# A nanobody on the strand face of a DUF2147 protein

## The covered surface

The surface this binder covers is mostly greasy: a patch of strands lined with aliphatic and aromatic side chains, edged by loops that carry several lysines. It belongs to a DUF2147 domain-containing protein from Cupriavidus, and the binder is a nanobody, a single antibody domain that reaches its target mainly through three loops, CDR1, CDR2 and CDR3. Both the structures and the effects described here were computed from modelled interfaces, not measured in an experiment, so whether any of these designs really binds is unknown.

Target sequence: MDRIRLLLLLTFTALHPLAWAAELSESDAGTYEWLKEDRTPMGVLYRFSRSGNKWVAFGKLPGKDWKAVSCDPGCEYRNSTAKEIQTYFPPSFREHNELACIQNMAQVFCRFTPVNEPRSRGYIFIVLVTGKPLPVRTRRLN

Starting nanobody: QVQLQESGGGLVQPGGSLRLSCAASGTIISLIPMGWYRQAPGKERELVASITPYDRKYYAESVEGRFTISRDNVKNTLYLQMNSLKPEDTAMYYCRDFIFLSWGQGTQVTVSS

Predicted complex (target, then binder):
């Protein structure tokens, strides 16, 4: 009885908690900027916040006001599935980082947390509508 | 607010050419991904071509080699050059901003023999 319960706990811990524990939370709400490949600012800003149980986003371009990232139904953010995350990131990155992502039809926003250095977490956007997923390095501003 | 205005559609014979334009305001097309979609009657909208701020371009397999996406950053205008048009290209064509997810009103392309 006790050996079977212990094995089941270890099995469930290995199979289930990582996939369900990797979600964005209120602490990930903030303002982010897109970076060029050389890590200098690109000038595109995003602001993410929670509204109830949903994520909302605003975008800003240089010299323009903040505007909602919105469209008809179908542009709402949802949690990315484990299978979707596998298509965005190579196995070596996935092995070394805990990933939590939200997405809509056009883009993915991910937190990555290095398993060996959890305080060095970072964020990345992925543009989906370019035919191939296009990763965009980001920096959190606040 | 983002405003996208498509133009340049029309009626053309198979093998003909058209150039679609999308004049943008309230956004900066040089800094964001942009794209062209089409919707044939009874079909869902499908991505036809896209362009990134890094000038990386994508084309759907059905139009590759015949269509060319481009932009004029000074005029803030996106283009779709469509050559060797086929009846299957008949659709309403829309441009789209991939930051704010805005659509234009569309321009009709009809290819008939």
């Amino acid at each position: 009885m006790d050996r079977i319960r212990l094995l089941l706990l270890l099995t469930f811990t290995a199979l289930h908690p990582l996939a369900w524990a990797a979600e964005l939370s209120e602490s990930d709400a903030g303002t982010y900027e897109w970076l060029k490949e050389d890590r200098t600012p690109m000038g595109v800003l995003y602001r993410f916040s929670r509204s109830g149980n949903k994520w909302v986003a605003f975008g800003k371009l240089p010299g323009k006001d903040w505007k909602a990232v919105s469209c008809d139904p179908g542009c709402e953010y949802r949690n990315s599935t484990a299978k979707e995350i596998q298509t965005y990131f190579p196995p070596s990155f996935r092995e070394h980082n805990e990933l939590a992502c939200i997405q809509n039809m056009a883009q993915v926003f991910c937190r990555f947390t290095p398993v060996n250095e959890p305080r060095s977490r970072g964020y990345i956007f992925i543009v989906l509508v370019t035919g191939k997923p296009l990763p965009v390095r980001t920096r959190r501003l606040n | 607010q983002v405003q996208l205005q498509e133009s340049g559609g029309g009626l053309v014979q198979p093998g003909g050419s058209l150039r679609l334009s999308c004049a943008a305001s309230g956004t900066i097309i040089s800094l964001i991904p942009m794209g062209w979609y089409r919707q044939a009657p009874g079909k869902e909208r499908e991505l036809v071509a896209s362009i990134t701020p890094y000038d990386r371009k994508y084309y759907a397999e059905s139009v590759e080699g015949r269509f060319t996406i481009s932009r004029d950053n000074v005029k803030n205008t996106l283009y779709l050059q469509m050559n060797s048009l086929k009846p299957e290209d008949t659709a309403m064509y829309y441009c789209r901003d991939f930051i704010f997810l805005s659509w234009g009103q569309g321009t009709q392309v009809t290819v008939s023999s």

Residues are numbered sequentially along each chain, not by an antibody scheme. In the starting model, the nanobody's CDR3 lies over the middle of the patch, with Ile99 against the target's Trp34 and Tyr46. CDR1 sits near the target's Leu61 and Pro62, and CDR2 spans from the target's Met42 and Leu134 to its Gly131. Each variant below changes the baseline, meaning the best design so far.

## The tip of CDR3 and the reach of CDR2

The first variant is F100T. In the baseline, the nanobody's Phe100 rests on the target's Gly59, Leu61 and Lys67. The replacement is predicted to diminish binding by a wide margin, and the baseline stays. The model does not settle where Thr100 sits. Threonine is much smaller than phenylalanine, so lost greasy contact is a likely reason.

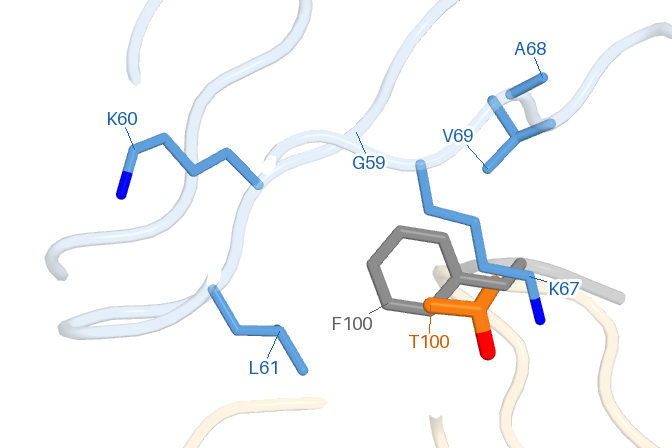
F100T on the nanobody, with the old side chain in gray, the new one in orange and the target's Gly59, Leu61 and Lys67 among the residues in blue. Dashes in these pictures mark polar contacts in a single prediction; the discussion ignores those that don't recur across predictions.

Next comes Y54E + F98I. Tyr54, in CDR2, touches the target's Met42 and Leu134, while Phe98, in CDR3, lies against its Val129. Predicted binding is weaker, so the baseline is kept. Neither new side chain has a reliable position. Glutamate puts a negative charge where an aromatic ring met greasy residues, which may hurt, but the pair cannot be untangled.

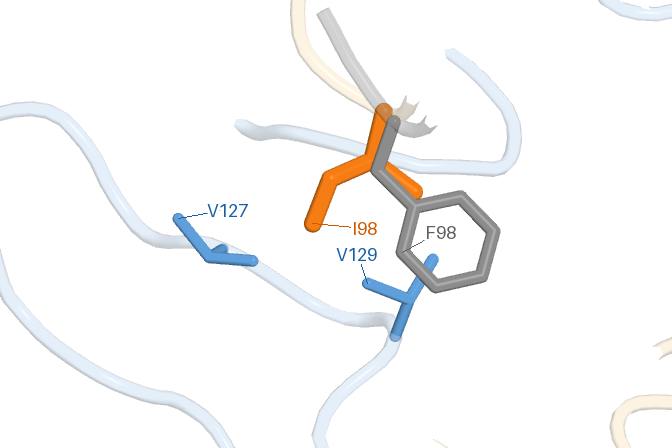
F98I on the nanobody, beside the target's Val127 and Val129.

Y58L works at the far end of CDR2, where Tyr58 meets the target's Gly131. This variant is expected to reduce affinity, and the baseline holds. Leu58 is not placed with confidence. Leucine has no polar group to offer this loop, which may be part of the cost.

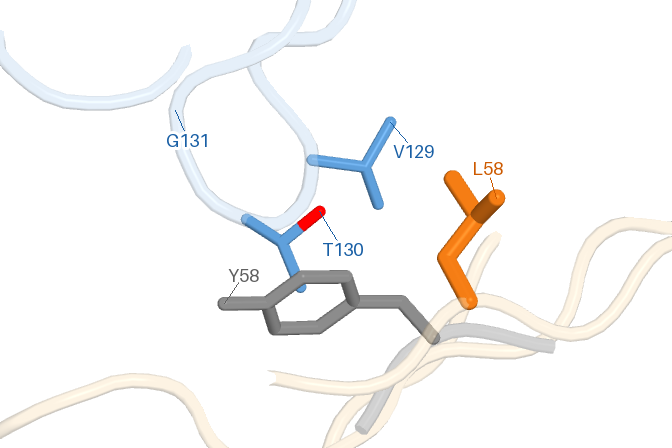
Y58L on the nanobody, near the target's Val129, Thr130 and Gly131.

L31F + F100I joins CDR1 to CDR3. Leu31 sits on the target's Pro62, and Phe100 covers Gly59, Leu61 and Lys67 as before. Predicted affinity falls sharply, leaving the baseline unchanged. Both new side chains lack a dependable placement, so the contacts do not explain the drop or show which replacement matters more.

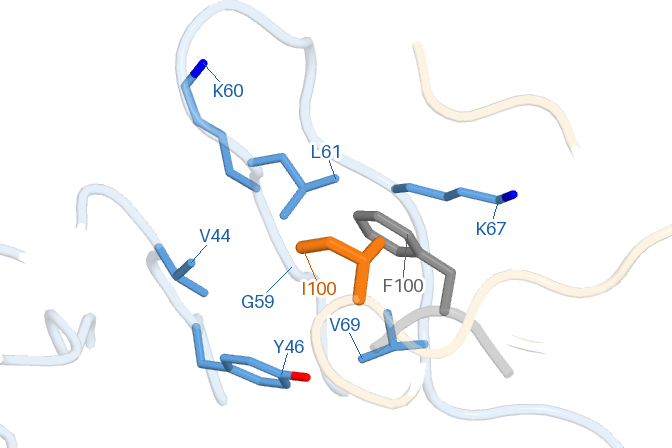
F100I on the nanobody, over a target patch that includes Gly59, Leu61 and Lys67.

Y58R returns to the position facing the target's Gly131, this time with a long, charged side chain. Predicted binding is essentially level with the baseline, which is retained. Arg58 packs against the target's Val129, Thr130 and Lys132, and its side chain hydrogen-bonds to the backbone of Lys132. Those contacts plausibly make up for the lost tyrosine, even with a positively charged lysine close by.

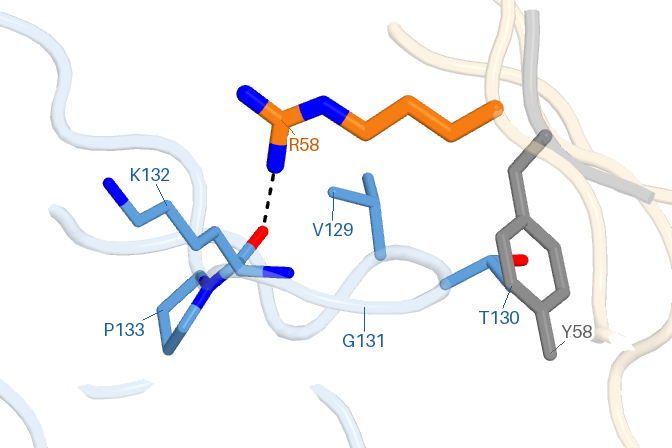
Y58R on the nanobody, along the target's loop from Val129 to Pro133.

R96P + F98W changes two CDR3 residues. Arg96 makes only glancing contact with the target's Cys71, Cys75 and Met105, and Phe98 packs on Val129. The pair is predicted to diminish binding, and the baseline survives. The model is unsure of both new side chains. Tryptophan is bulkier than phenylalanine and proline removes arginine's charge, but nothing here tells the two effects apart.

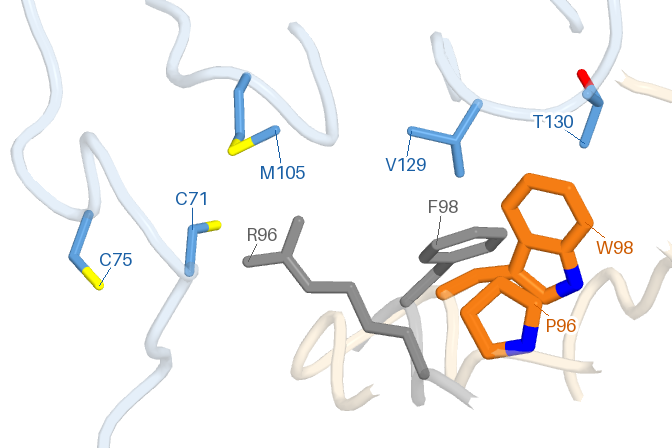
R96P and F98W on the nanobody, with the target's Cys71, Cys75, Met105 and Val129 nearby.

## The center of CDR3

T27S + I99F pairs a small change in CDR1 with a larger one in CDR3. Thr27 only grazes the target's Leu61, while Ile99 packs on Trp34 and Tyr46. This variant is expected to enhance affinity, and it becomes the new baseline. Ser27 still only grazes Leu61. Phe99 keeps Trp34 and Tyr46 and adds the target's Val44, Gly59 and Leu61, along with a hydrogen bond from its own backbone to Gln107. A larger aromatic surface suits this greasy patch, though the two replacements were not tested apart.

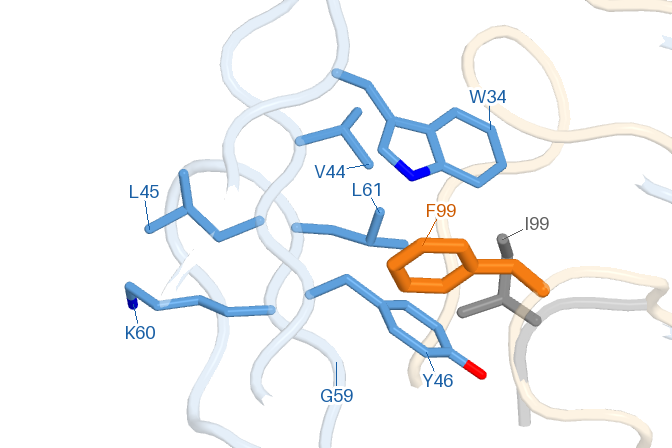
I99F on the nanobody, among the target's Trp34, Val44, Tyr46, Gly59 and Leu61.

F98Y adds a single hydroxyl group to the neighboring ring. In the current baseline, Phe98 packs on the target's Val127, Val129 and Thr130, and its backbone hydrogen-bonds to Gln107. Predicted binding is weaker, so the baseline carries on. Tyr98 keeps the backbone bond and the contact with Val129 and touches Ala106, but it no longer packs on Val127 or Thr130. The added polar group may fit poorly beside these mostly greasy neighbors.

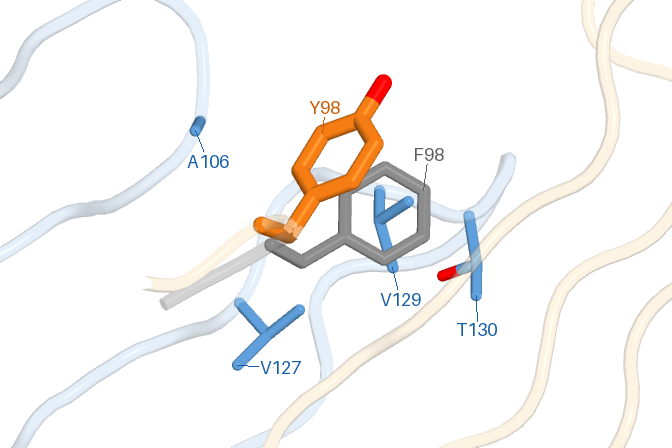
F98Y on the nanobody, near the target's Ala106, Val127, Val129 and Thr130.

F100T now gets a second trial, with Ser27 and Phe99 in place. Phe100 again covers the target's Gly59, Leu61 and Lys67, and its backbone hydrogen-bonds to the backbone of Ser70. This time predicted affinity rises by a large margin, and the variant becomes the new baseline. Thr100 packs only on Lys67. Elsewhere, the nanobody's Ile32 gains Leu61, Tyr54 gains Val136 and Arg56 gains Leu134, while Phe99 gives up Trp34. One reading is that Phe99 already covers Gly59 and Leu61, so a small residue is enough beside it.

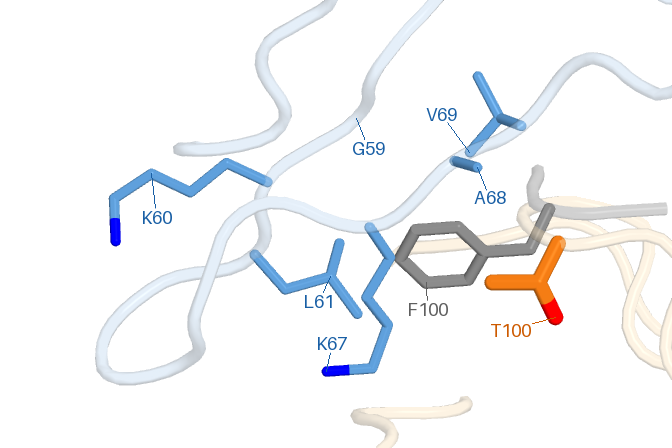
F100T on the nanobody carrying Phe99, with the target's Gly59, Leu61 and Lys67 drawn.

F99L tests the central ring on its own. Phe99 now packs on the target's Val44, Tyr46, Gly59, Lys60, Leu61 and Val69. The replacement is predicted to diminish binding severely, and the baseline remains. Leu99 keeps only Tyr46 and Leu61. The nanobody's Arg56 gains a salt bridge with the target's Glu37, but that does not rescue the prediction. The smaller, non-aromatic side chain probably covers too little of the patch.

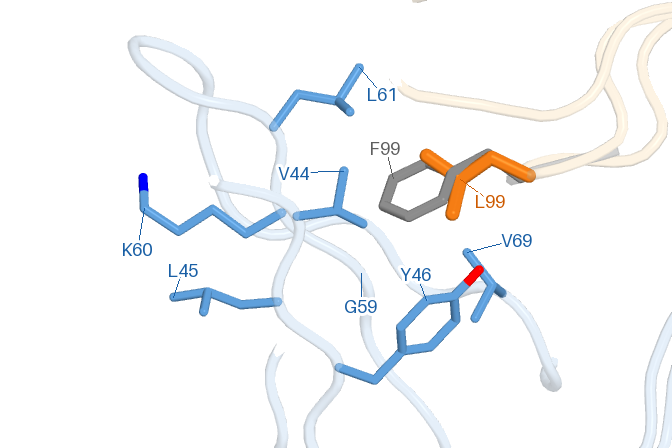
F99L on the nanobody, over the target's Val44, Tyr46, Gly59, Lys60, Leu61 and Val69.

## CDR1 and CDR2 around the center

G26A + I28V trims one CDR1 side chain and slightly enlarges another. Gly26 only brushes the target's Lys64 and Lys67, while Ile28 packs on Leu61, Pro62 and Lys64. Predicted binding is far weaker, and the baseline is not replaced. Val28 keeps Leu61 but loses Pro62 and Lys64. Its shorter side chain may contribute, though so large a drop is not fully explained by these contacts, and Ala26 changed too.

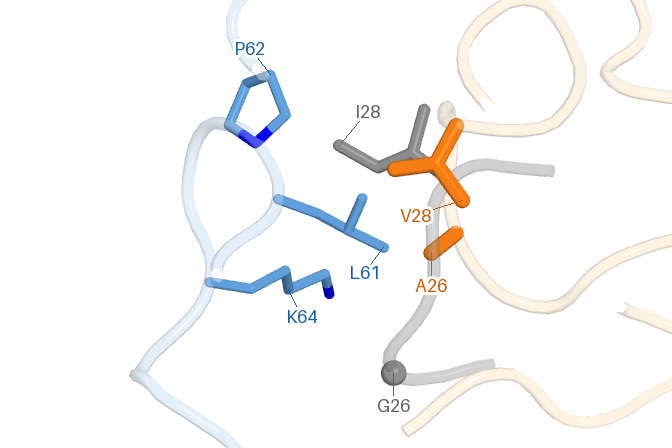
G26A and I28V on the nanobody, by the target's Leu61, Pro62 and Lys64.

S50H sits in CDR2, where the side chain of Ser50 hydrogen-bonds to the backbone of the target's Val129. The replacement is expected to reduce affinity, so the baseline stands. His50 packs on Val129 without that hydrogen bond. Nearby, Tyr58 loses Gly131 and Phe98 loses Ala106. The bulkier histidine may disturb an arrangement that suits a small polar residue.

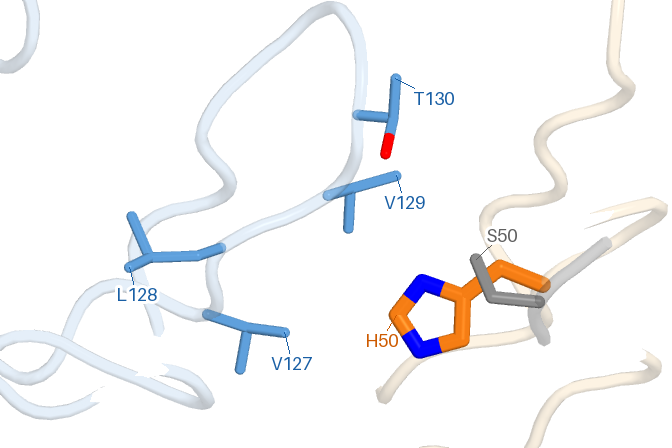
S50H on the nanobody, beside the target's strand and loop residues Val127 to Thr130.

Y54D + F99I changes both CDR2 and the center of CDR3. Tyr54 packs on the target's Lys36, Met42 and Val136, and its side chain hydrogen-bonds to the backbone of Leu35. Phe99 spans the patch from Val44 to Val69. Predicted affinity drops steeply, and the baseline is unchanged. Neither new side chain is placed reliably. Both replacements give up an aromatic ring, a plausible shared cause, but their separate costs are unknown.

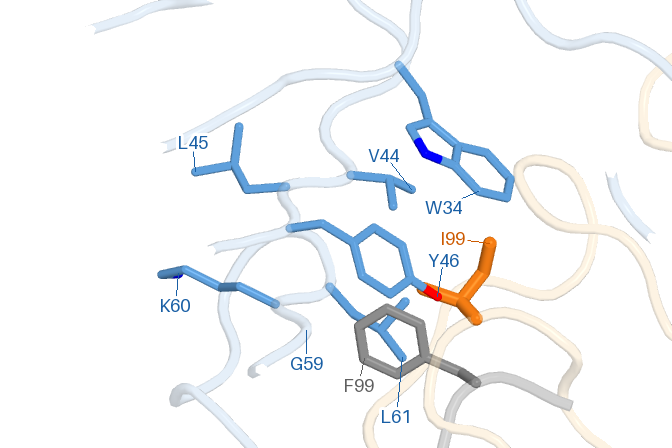
F99I on the nanobody, facing the target's Trp34, Val44, Tyr46, Gly59 and Leu61.

I28W takes the same CDR1 position in the other direction, toward a large aromatic. Ile28 packs on the target's Leu61, Pro62 and Lys64. This variant is predicted to diminish binding, and the baseline is kept. Trp28 packs on Leu61 alone, and the nanobody's Ile32 loses its own contact there. Tryptophan's size may be more than this spot accommodates.

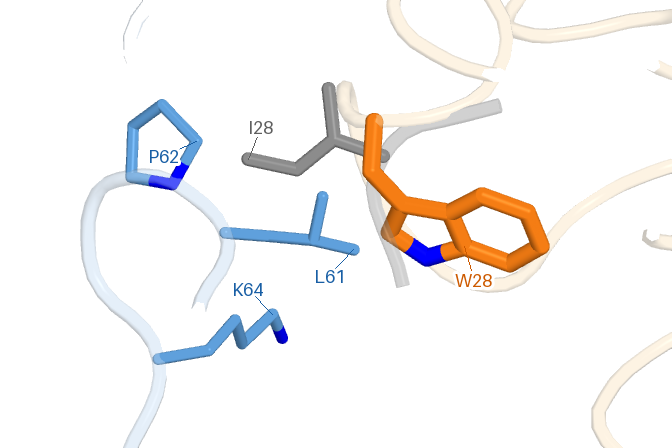
I28W on the nanobody, at the target's Leu61, Pro62 and Lys64.

S27T + P33A restores the starting threonine and shortens a second CDR1 residue. Ser27 grazes the target's Leu61 and Lys64, while Pro33 packs on Trp34 and Val127. Predicted binding is practically unchanged, and the baseline stays. Thr27 makes the same light contacts, whereas Ala33 only grazes Val129. The lost proline contacts seem to matter little here, unless Thr27 offsets them.

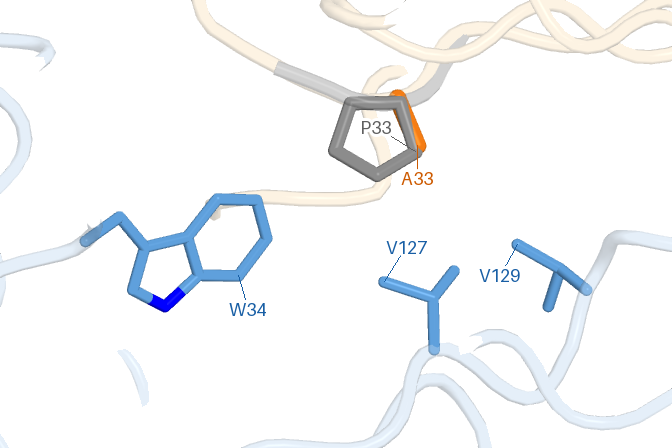
P33A on the nanobody, near the target's Trp34, Val127 and Val129.

## The final complex

The best design overall is the variant that placed F100T beside Phe99. It differs from the start by T27S + I99F + F100T, and its predicted binding is far stronger than that of the starting nanobody.

Final nanobody: QVQLQESGGGLVQPGGSLRLSCAASGSIISLIPMGWYRQAPGKERELVASITPYDRKYYAESVEGRFTISRDNVKNTLYLQMNSLKPEDTAMYYCRDFFTLSWGQGTQVTVSS

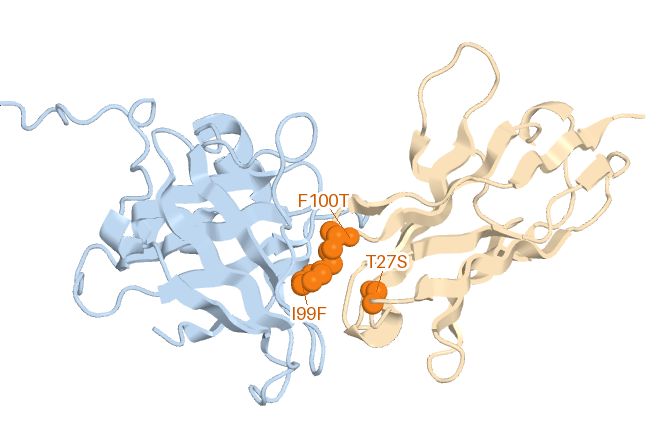
The whole final complex, with the target in pale blue, the nanobody in pale orange and the side chains that differ from the start as orange spheres.

## What this target wants from a binder

The predictions favor a large aromatic at nanobody position 99, over the target's greasy patch from Val44 to Val69. Leucine there costs a great deal on its own, and isoleucine fares badly alongside Y54D. What suits position 100 depends on that neighbor: threonine is heavily disfavored beside Ile99 and strongly favored beside Phe99, so the two are best chosen together.

At position 98, near the target's Val129, the predictions favor plain phenylalanine. Tyrosine is weaker by itself, while isoleucine and tryptophan were tried only in weaker pairs. In CDR1, position 28 favors isoleucine, whose medium, greasy side chain reaches the target's Leu61, Pro62 and Lys64. Tryptophan is weaker there, and valine was tried only with G26A.

In CDR2, a small polar serine at position 50 is favored for its bond to Val129. Position 58 accepts tyrosine or arginine but not leucine. Tyrosine at 54 looks worth keeping, although its acidic replacements were never tested alone.

The main things to avoid are a smaller side chain at 99, added polarity at 98 and bulk at 28 or 50. The roles of positions 31, 33 and 96 remain open, because each changed only with a partner.